Reading a nanobody interface on bacterial adenylosuccinate lyase

A tryptophan is the most distinctive residue of this site: a broad, greasy aromatic side chain on a helix that also carries acidic residues. The target is adenylosuccinate lyase from bacteria, perhaps only one domain of it. The binder is a nanobody, which reaches the target mainly through three loops, CDR1 to CDR3. All the structures here, and every stated effect on binding, come from a prediction model and not from a laboratory test. Residues are numbered sequentially along each chain as shown, not by an antibody scheme.

Target sequence: MIERYTRPEMGSIWTEENRYQAWLEVEIVACEAWAELGEIPKEDVQKIRENASFDVKRILEIEEETRHDVVAFTRAVSETLGEERKWVHYGLTSTDVVDTALSYLLKQANDILLADIERFIDILKNKALEHKFTIMMGRTHGVHAERQRSD

Starting nanobody, the first baseline: EVQLVESGGGLVQPGGSLRLSCAASGVTSSTYRMGWFRQAPGKGREFVATHLNSDDGGRTNYADSVKGRFTISRDNAGNSVYLQMNSLRAEDTAVYYCLFVDLRRIILRSRYAYWGQGTQVTVSS

Backbone model:
Amino acid sequence: MIERYTRPEMGSIWTEENRYQAWLEVEIVACEAWAELGEIPKEDVQKIRENASFDVKRILEIEEETRHDVVAFTRAVSETLGEERKWVHYGLTSTDVVDTALSYLLKQANDILLADIERFIDILKNKALEHKFTIMMGRTHGVHAERQRSD
Amino acid sequence: EVQLVESGGGLVQPGGSLRLSCAASGVTSSTYRMGWFRQAPGKGREFVATHLNSDDGGRTNYADSVKGRFTISRDNAGNSVYLQMNSLRAEDTAVYYCLFVDLRRIILRSRYAYWGQGTQVTVSS
């Protein structure tokens, strides 16, 4: 994505902060699924959903020590939690988080493209309708014909 | 579509051993995990063990009630998972269900969990 040609919605998808937000959503939604399946406690997962957060500067500080981006991320998130932090990253590998988050971001980008296509189609339909009315008014105006709407 | 075939259940005396197997077919995702749940008569389905599918060797987790007695393992080639059950007790009597979870579908809020038909394990004198 090149900044000067990127729509704001598309550009916001590929920011560093949104990348980490996607990782967080993968971690939380996985926990929620494990709770729904009865594997981990629902109460703990609700605390994670409500309280888990991150600060990009803090992640980067930790990464200098860990030399691993996902490990740094999960530690930063765990710092915002109590005893329920033991479920952060439960049942996942670093590759699972990165790959699943990328798939999620790609779906968001595709939804934006589909919405743009739909808007473009609507613009074309309106222009076609304008041409239809212009042609019909030209014919009707010149003859004192009854006014009728054309479908 | 993912399909699961379980085997290895049966009747065993207390202190005995059984090995459950579950083979998954129709797997199209590289990001998944497999595991075992069980349901005793009159109770809800409860977690037993899980094994992550991972190129790094994978990780396992166990319910507290089975730690040290049960071992989950996998077959790298066949998308199969096994549950070795040792030192069986009467409270281990249940229908054991294989579970397959597609990790990508979880975040998309679509169907992510696939269950086998279950295999009966009965621990009785």

The tryptophan is W34 of the target. In the starting model, binder residues R33, V101 and L103 pack against it. R33 also pairs with the target's E39, and R109 with its E32.

1. The first design carries S54->N in CDR2, where the baseline's S54 only grazes the target's T93. What does a larger polar side chain do here? Prediction: binding is reduced, and the baseline stays. N54 makes the same light contact with T93, but binder R109 loses its salt bridge to the target's E32. That distant loss may account for the result, though the contacts at position 54 do not.

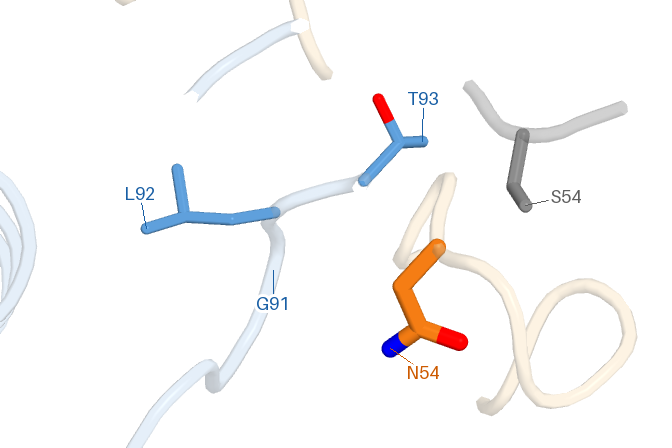
Close-up of S54->N, old side chain gray and new one orange, with the old binder laid onto the new pose and target residues G91, L92 and T93 in blue. Here and below, any dashes link polar atoms that lie close in one sampled model; some don't hold up in repeat predictions, and the text doesn't count them.

2. Next comes Y112->E in CDR3. The baseline's Y112 packs on the target's A33. Can an acid replace the aromatic ring? Prediction: the modelled interaction gets much weaker, and the baseline is kept. The model finds no reliable placement, so no new contacts can be read. A likely reason is that E112 gives up the ring and brings negative charge near the target's E32 and E36.

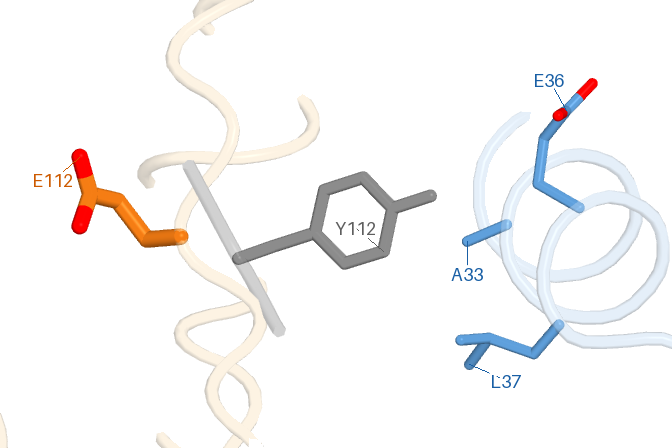
Close-up of Y112->E with target residues A33, E36 and L37.

3. This design joins R33->Y in CDR1 with I107->L in CDR3. R33 packs on the target's W34 and pairs with E39; I107 packs on E25, V26, T100 and Y104. How does the pair fare? Prediction: affinity decreases sharply, so the baseline is unchanged. The pose is too uncertain to interpret. Y33 cannot keep the charge pairing with E39, which may matter, but the two mutations are not separated.

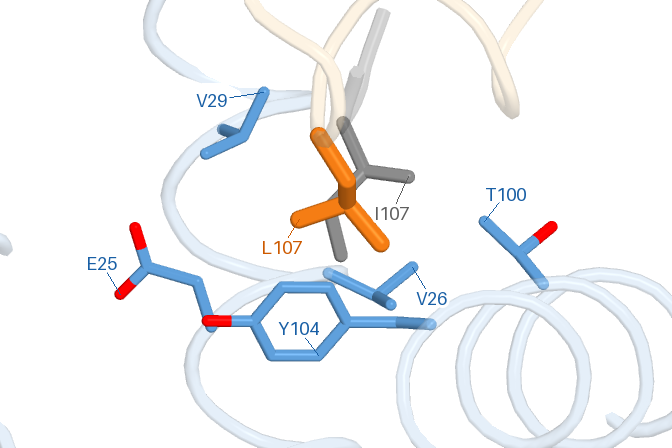
Close-up of I107->L with target residues E25, V26, V29, T100 and Y104.

4. Consider L103->F+R109->K, both in CDR3. L103 packs on the target's W34, L92 and D96, while R109 forms a salt bridge with E32 and lies close to the like-charged R49. Do a bigger ring and a different basic residue serve as well? Prediction: the design binds more weakly, and the baseline stands. F103 packs on A30, W34 and L92, but K109 holds no lasting contact and binder V101 leaves W34. The lost charge pairing is one plausible cause; the pair hides each mutation's share.

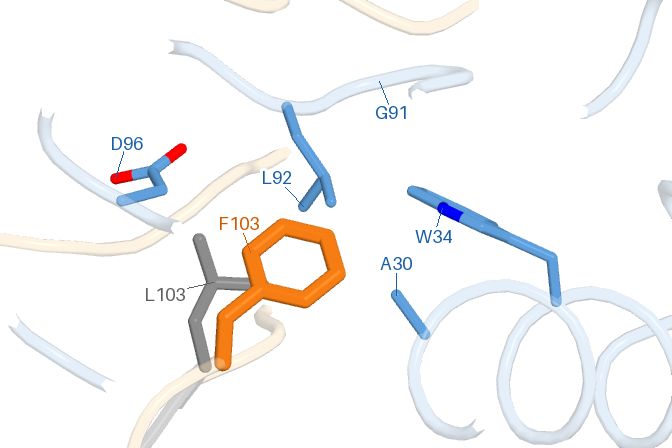
Close-up of L103->F with target residues A30, W34, G91, L92 and D96.

5. Now L99->W+L103->Y, again in CDR3. L99 brushes the target's L37, and L103 packs on W34, L92 and D96. Is there room for two aromatic rings? Prediction: binding is strongly reduced, and the baseline remains. No dependable pose emerges. Crowding by the two larger side chains is a reasonable guess, but neither is tested alone.

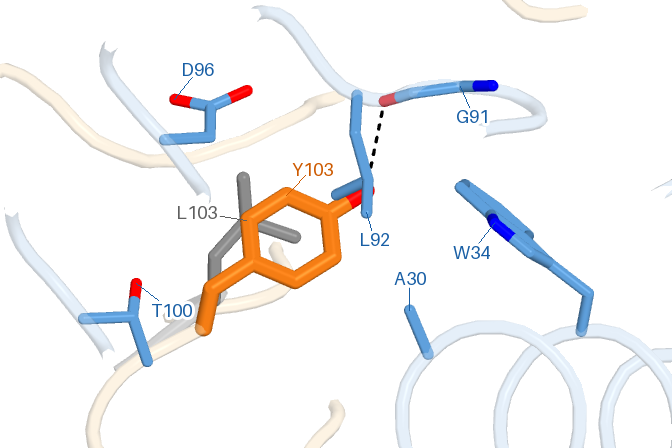
Close-up of L103->Y with target residues A30, W34, G91, L92, D96 and T100.

6. The next design combines L103->T with I107->L. L103 still packs on the target's W34, L92 and D96, and I107 on E25, V26, T100 and Y104. What follows when one greasy residue turns polar and the other changes shape? Prediction: binding is improved, and this design becomes the baseline. T103 hydrogen-bonds to D96, and L107 packs on V26, V29, T100 and Y104. Binder T31 also bonds to D96, and R104 forms a salt bridge with it, while R109 loses its bridge to E32. Polar and positive groups suit an acid such as D96, which may explain the gain, but credit cannot be divided.

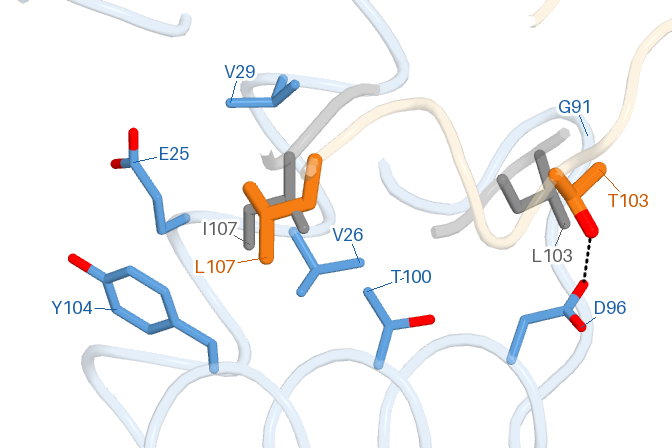
Close-up of L103->T and I107->L with target residues E25, V26, V29, G91, D96, T100 and Y104.

7. In CDR1, T31->P meets R33->V. The baseline's T31 hydrogen-bonds to the target's D96; R33 packs on W34 and G91 and pairs with E39. Can two nonpolar residues stand in? Prediction: the modelled interaction becomes far weaker, and the baseline holds. The new pose is not trustworthy. Neither replacement side chain can supply the polar or charged contact it removes, a likely but undivided cause.

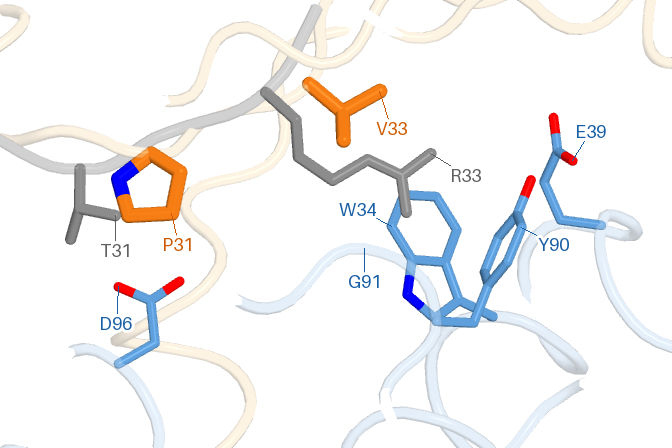
Close-up of T31->P and R33->V with target residues W34, E39, Y90, G91 and D96.

8. This design has T50->L in CDR2 and L99->R in CDR3. T50 lightly touches the target's E39 and Y90, and L99 lightly touches L37. What does swapping their character achieve? Prediction: affinity falls by a large margin, so the baseline is retained. The model gives no clear arrangement. A charged R99 is a poor match for greasy L37, but T50->L may contribute too.

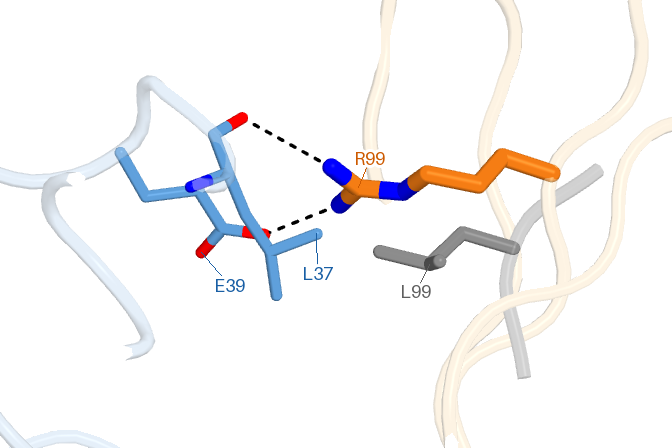
Close-up of L99->R with target residues L37 and E39.

9. R33->D is tried alone. The baseline's R33 packs on the target's W34 and G91 and forms a salt bridge with E39. What if its charge is reversed? Prediction: the design binds much more weakly, and the baseline stays in place. No confident contacts can be assigned. D33 would put like charge near E39, so repulsion in place of attraction is the likely reason.

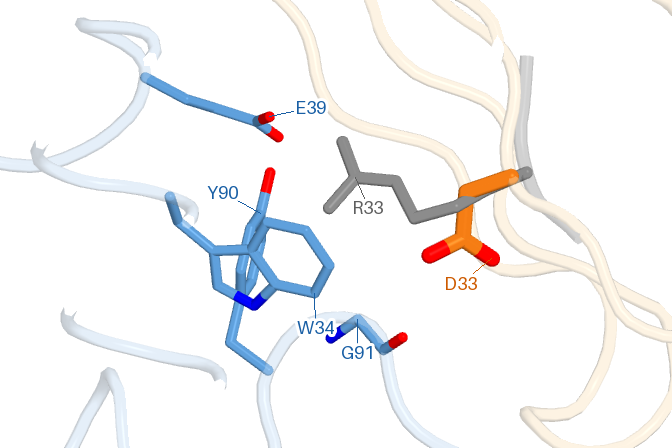
Close-up of R33->D, the variant laid onto the earlier design's pose, with target residues W34, E39, Y90 and G91.

10. I106->V trims a CDR3 side chain that packs on the target's A30 and W34. Does a slightly smaller residue fit? Prediction: binding is improved, and this design is the new baseline. V106 packs on V29, A33 and W34. Elsewhere, binder Y112 gains packing on L37 and R104 on D96, although L107 leaves Y104. The smaller side chain may simply settle better against the helix.

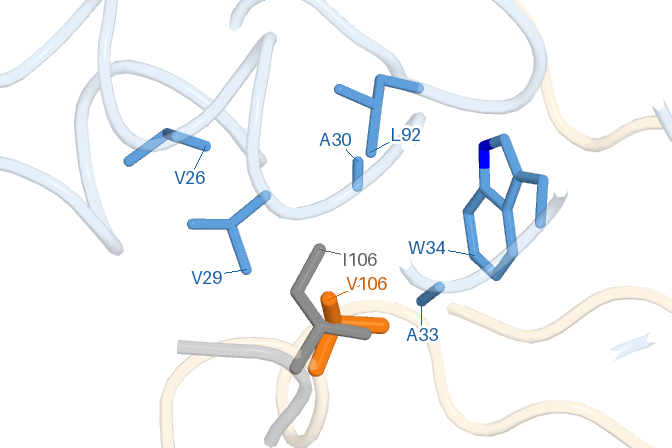
Close-up of I106->V with target residues V26, V29, A30, A33, W34 and L92.

11. Here S54->H in CDR2 accompanies Y112->T in CDR3. S54 grazes the target's L92 and T93; Y112 packs on A33 and L37. Can the interface take both? Prediction: the interaction is far weaker, and the baseline is not replaced. The model commits to no pose. T112 lacks the aromatic ring, a plausible cause, but H54 is not ruled out.

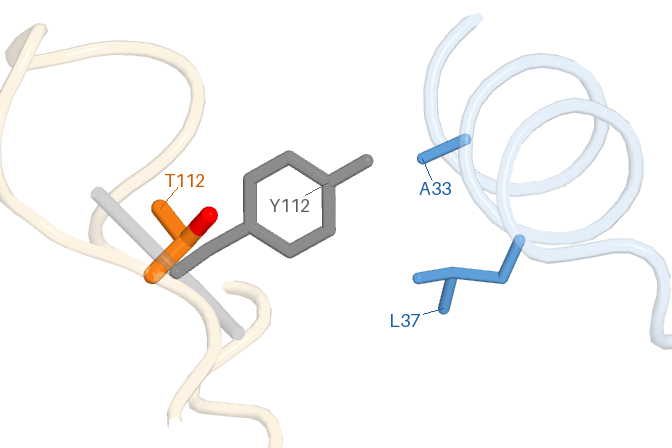
Close-up of Y112->T, the variant laid onto the earlier design's pose, with target residues A33 and L37.

12. T31->N in CDR1 joins L108->D in CDR3. T31 packs on and hydrogen-bonds to the target's D96, while L108 has no lasting target contact. What does the pair change? Prediction: the design binds more tightly and becomes the baseline. N31 keeps its D96 contacts and adds a hydrogen bond to T93; D108 still makes no steady contact. The extra polar contact may help, but D108's part is unknown.

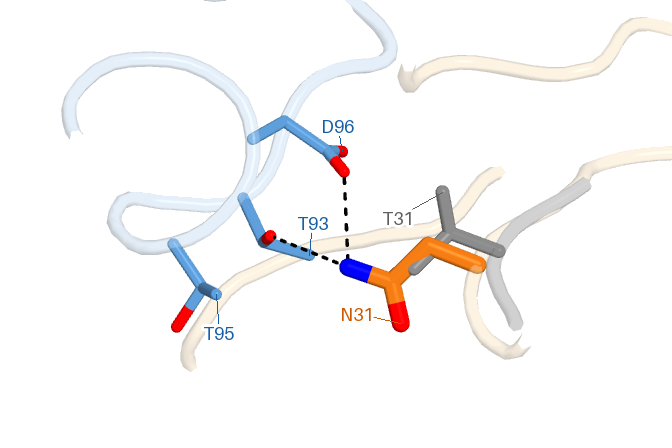
Close-up of T31->N with target residues T93, T95 and D96.

13. Y112->S+A113->G follows in CDR3. The side chain of Y112 hydrogen-bonds to the backbone of the target's A33 and packs on A33 and W34; A113 has no steady contact. Are smaller residues enough? Prediction: affinity decreases, and the baseline is kept. S112 and G113 both lack lasting contacts, and binder N31 loses its bond to T93. Losing the tyrosine ring is the likelier cause, though G113 is not excluded.

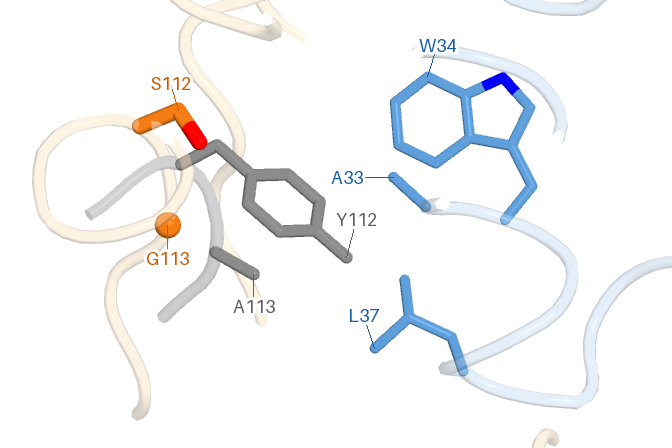
Close-up of Y112->S and A113->G with target residues A33, W34 and L37.

14. This design pairs N31->Y with Y112->N. N31 bonds to the target's T93 and D96; Y112 packs on A33 and W34 and bonds to the A33 backbone. Can the ring move from one loop to the other? Prediction: binding is greatly reduced, leaving the baseline as it was. Y31 packs on T95 instead, and N112 has no stable contact. Both sites lose their earlier partners, which fits the result without dividing the blame.

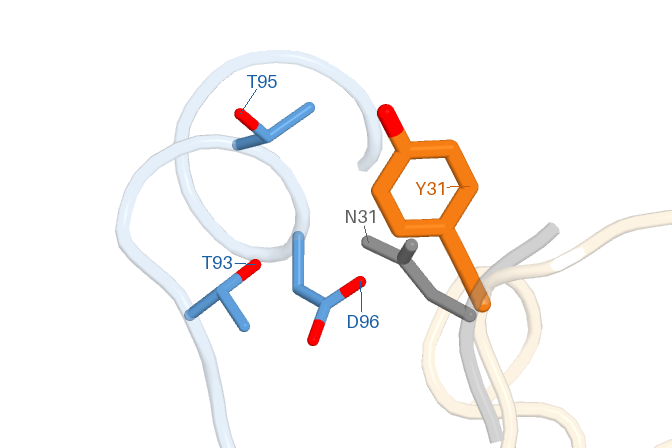
Close-up of N31->Y with target residues T93, T95 and D96.

15. V101->F enlarges a CDR3 residue that packs on the target's W34. Does more aromatic surface help? Prediction: the design binds far more weakly, and the baseline survives. F101 actually touches more: A33, W34 and L37. Yet binder F37 leaves E39, L52 leaves Y90 and N53 leaves T93. The added bulk may disturb these neighbors.

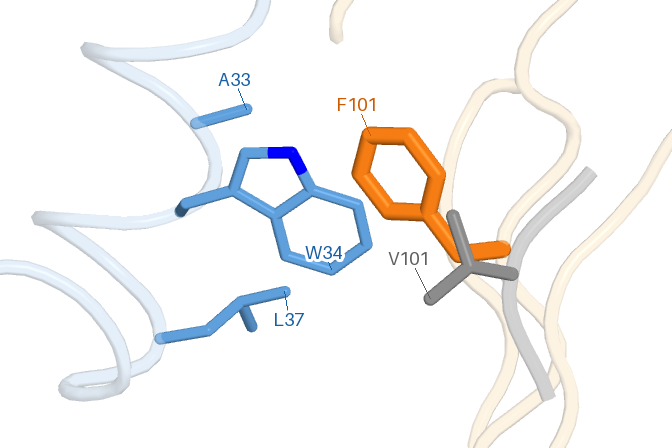
Close-up of V101->F with target residues A33, W34 and L37.

16. Last, R33->Y in CDR1 is combined with L52->I in CDR2. R33 packs on the target's W34 and pairs with E39; L52 packs on Y90. Will these replacements do? Prediction: the modelled interaction weakens severely, and the baseline is unchanged. No pose is reliable enough to read. Y33 lacks the positive charge that E39 favors, but L52->I may also matter.

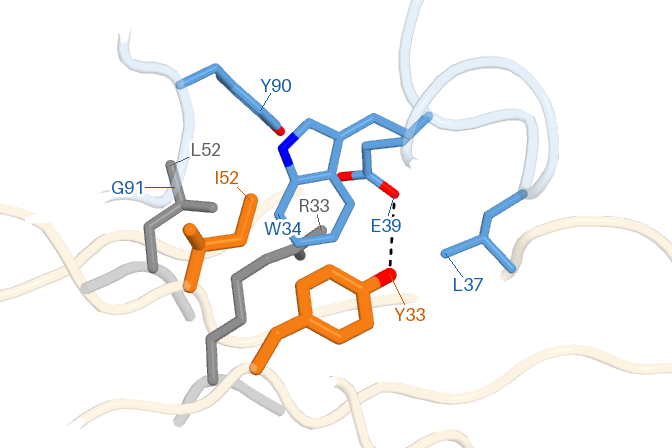
Close-up of R33->Y and L52->I with target residues W34, L37, E39, Y90 and G91.

The best design is therefore the one from paragraph 12, which carries T31->N, L103->T, I106->V, I107->L and L108->D. It is predicted to bind far more tightly than the starting nanobody.

Final nanobody: EVQLVESGGGLVQPGGSLRLSCAASGVTSSNYRMGWFRQAPGKGREFVATHLNSDDGGRTNYADSVKGRFTISRDNAGNSVYLQMNSLRAEDTAVYYCLFVDTRRVLDRSRYAYWGQGTQVTVSS

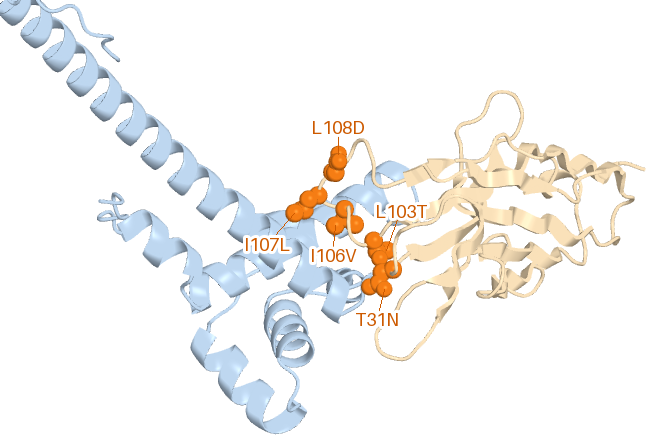
The whole final complex, target pale blue and binder pale orange, with the side chains that differ from the start shown as orange spheres.

What does this target want from a binder? The predictions favor greasy contacts on the helix around W34, ringed by positive and polar groups that answer its acids. Position 33 favors arginine, facing W34 and E39: aspartate alone fails badly, and tyrosine and valine fail in pairs. Position 112 favors tyrosine; glutamate fails alone, and threonine, serine and asparagine fail in company. Position 101 favors compact valine over phenylalanine, and position 106 favors valine over isoleucine. At 103, threonine beside D96 appears in a better pair, while phenylalanine and tyrosine appear in worse ones. Leucine at 107 and asparagine at 31 also arrive in successful pairs, so their own shares remain open. In the final model, R104 pairs with D96 and D99, and R109 with E32 and E36, so keeping both positive is sensible, though R104 is never varied. The main things to avoid are acids facing E39 or the E32 and E36 side, extra bulk at 101, and judging a design by its contact list alone.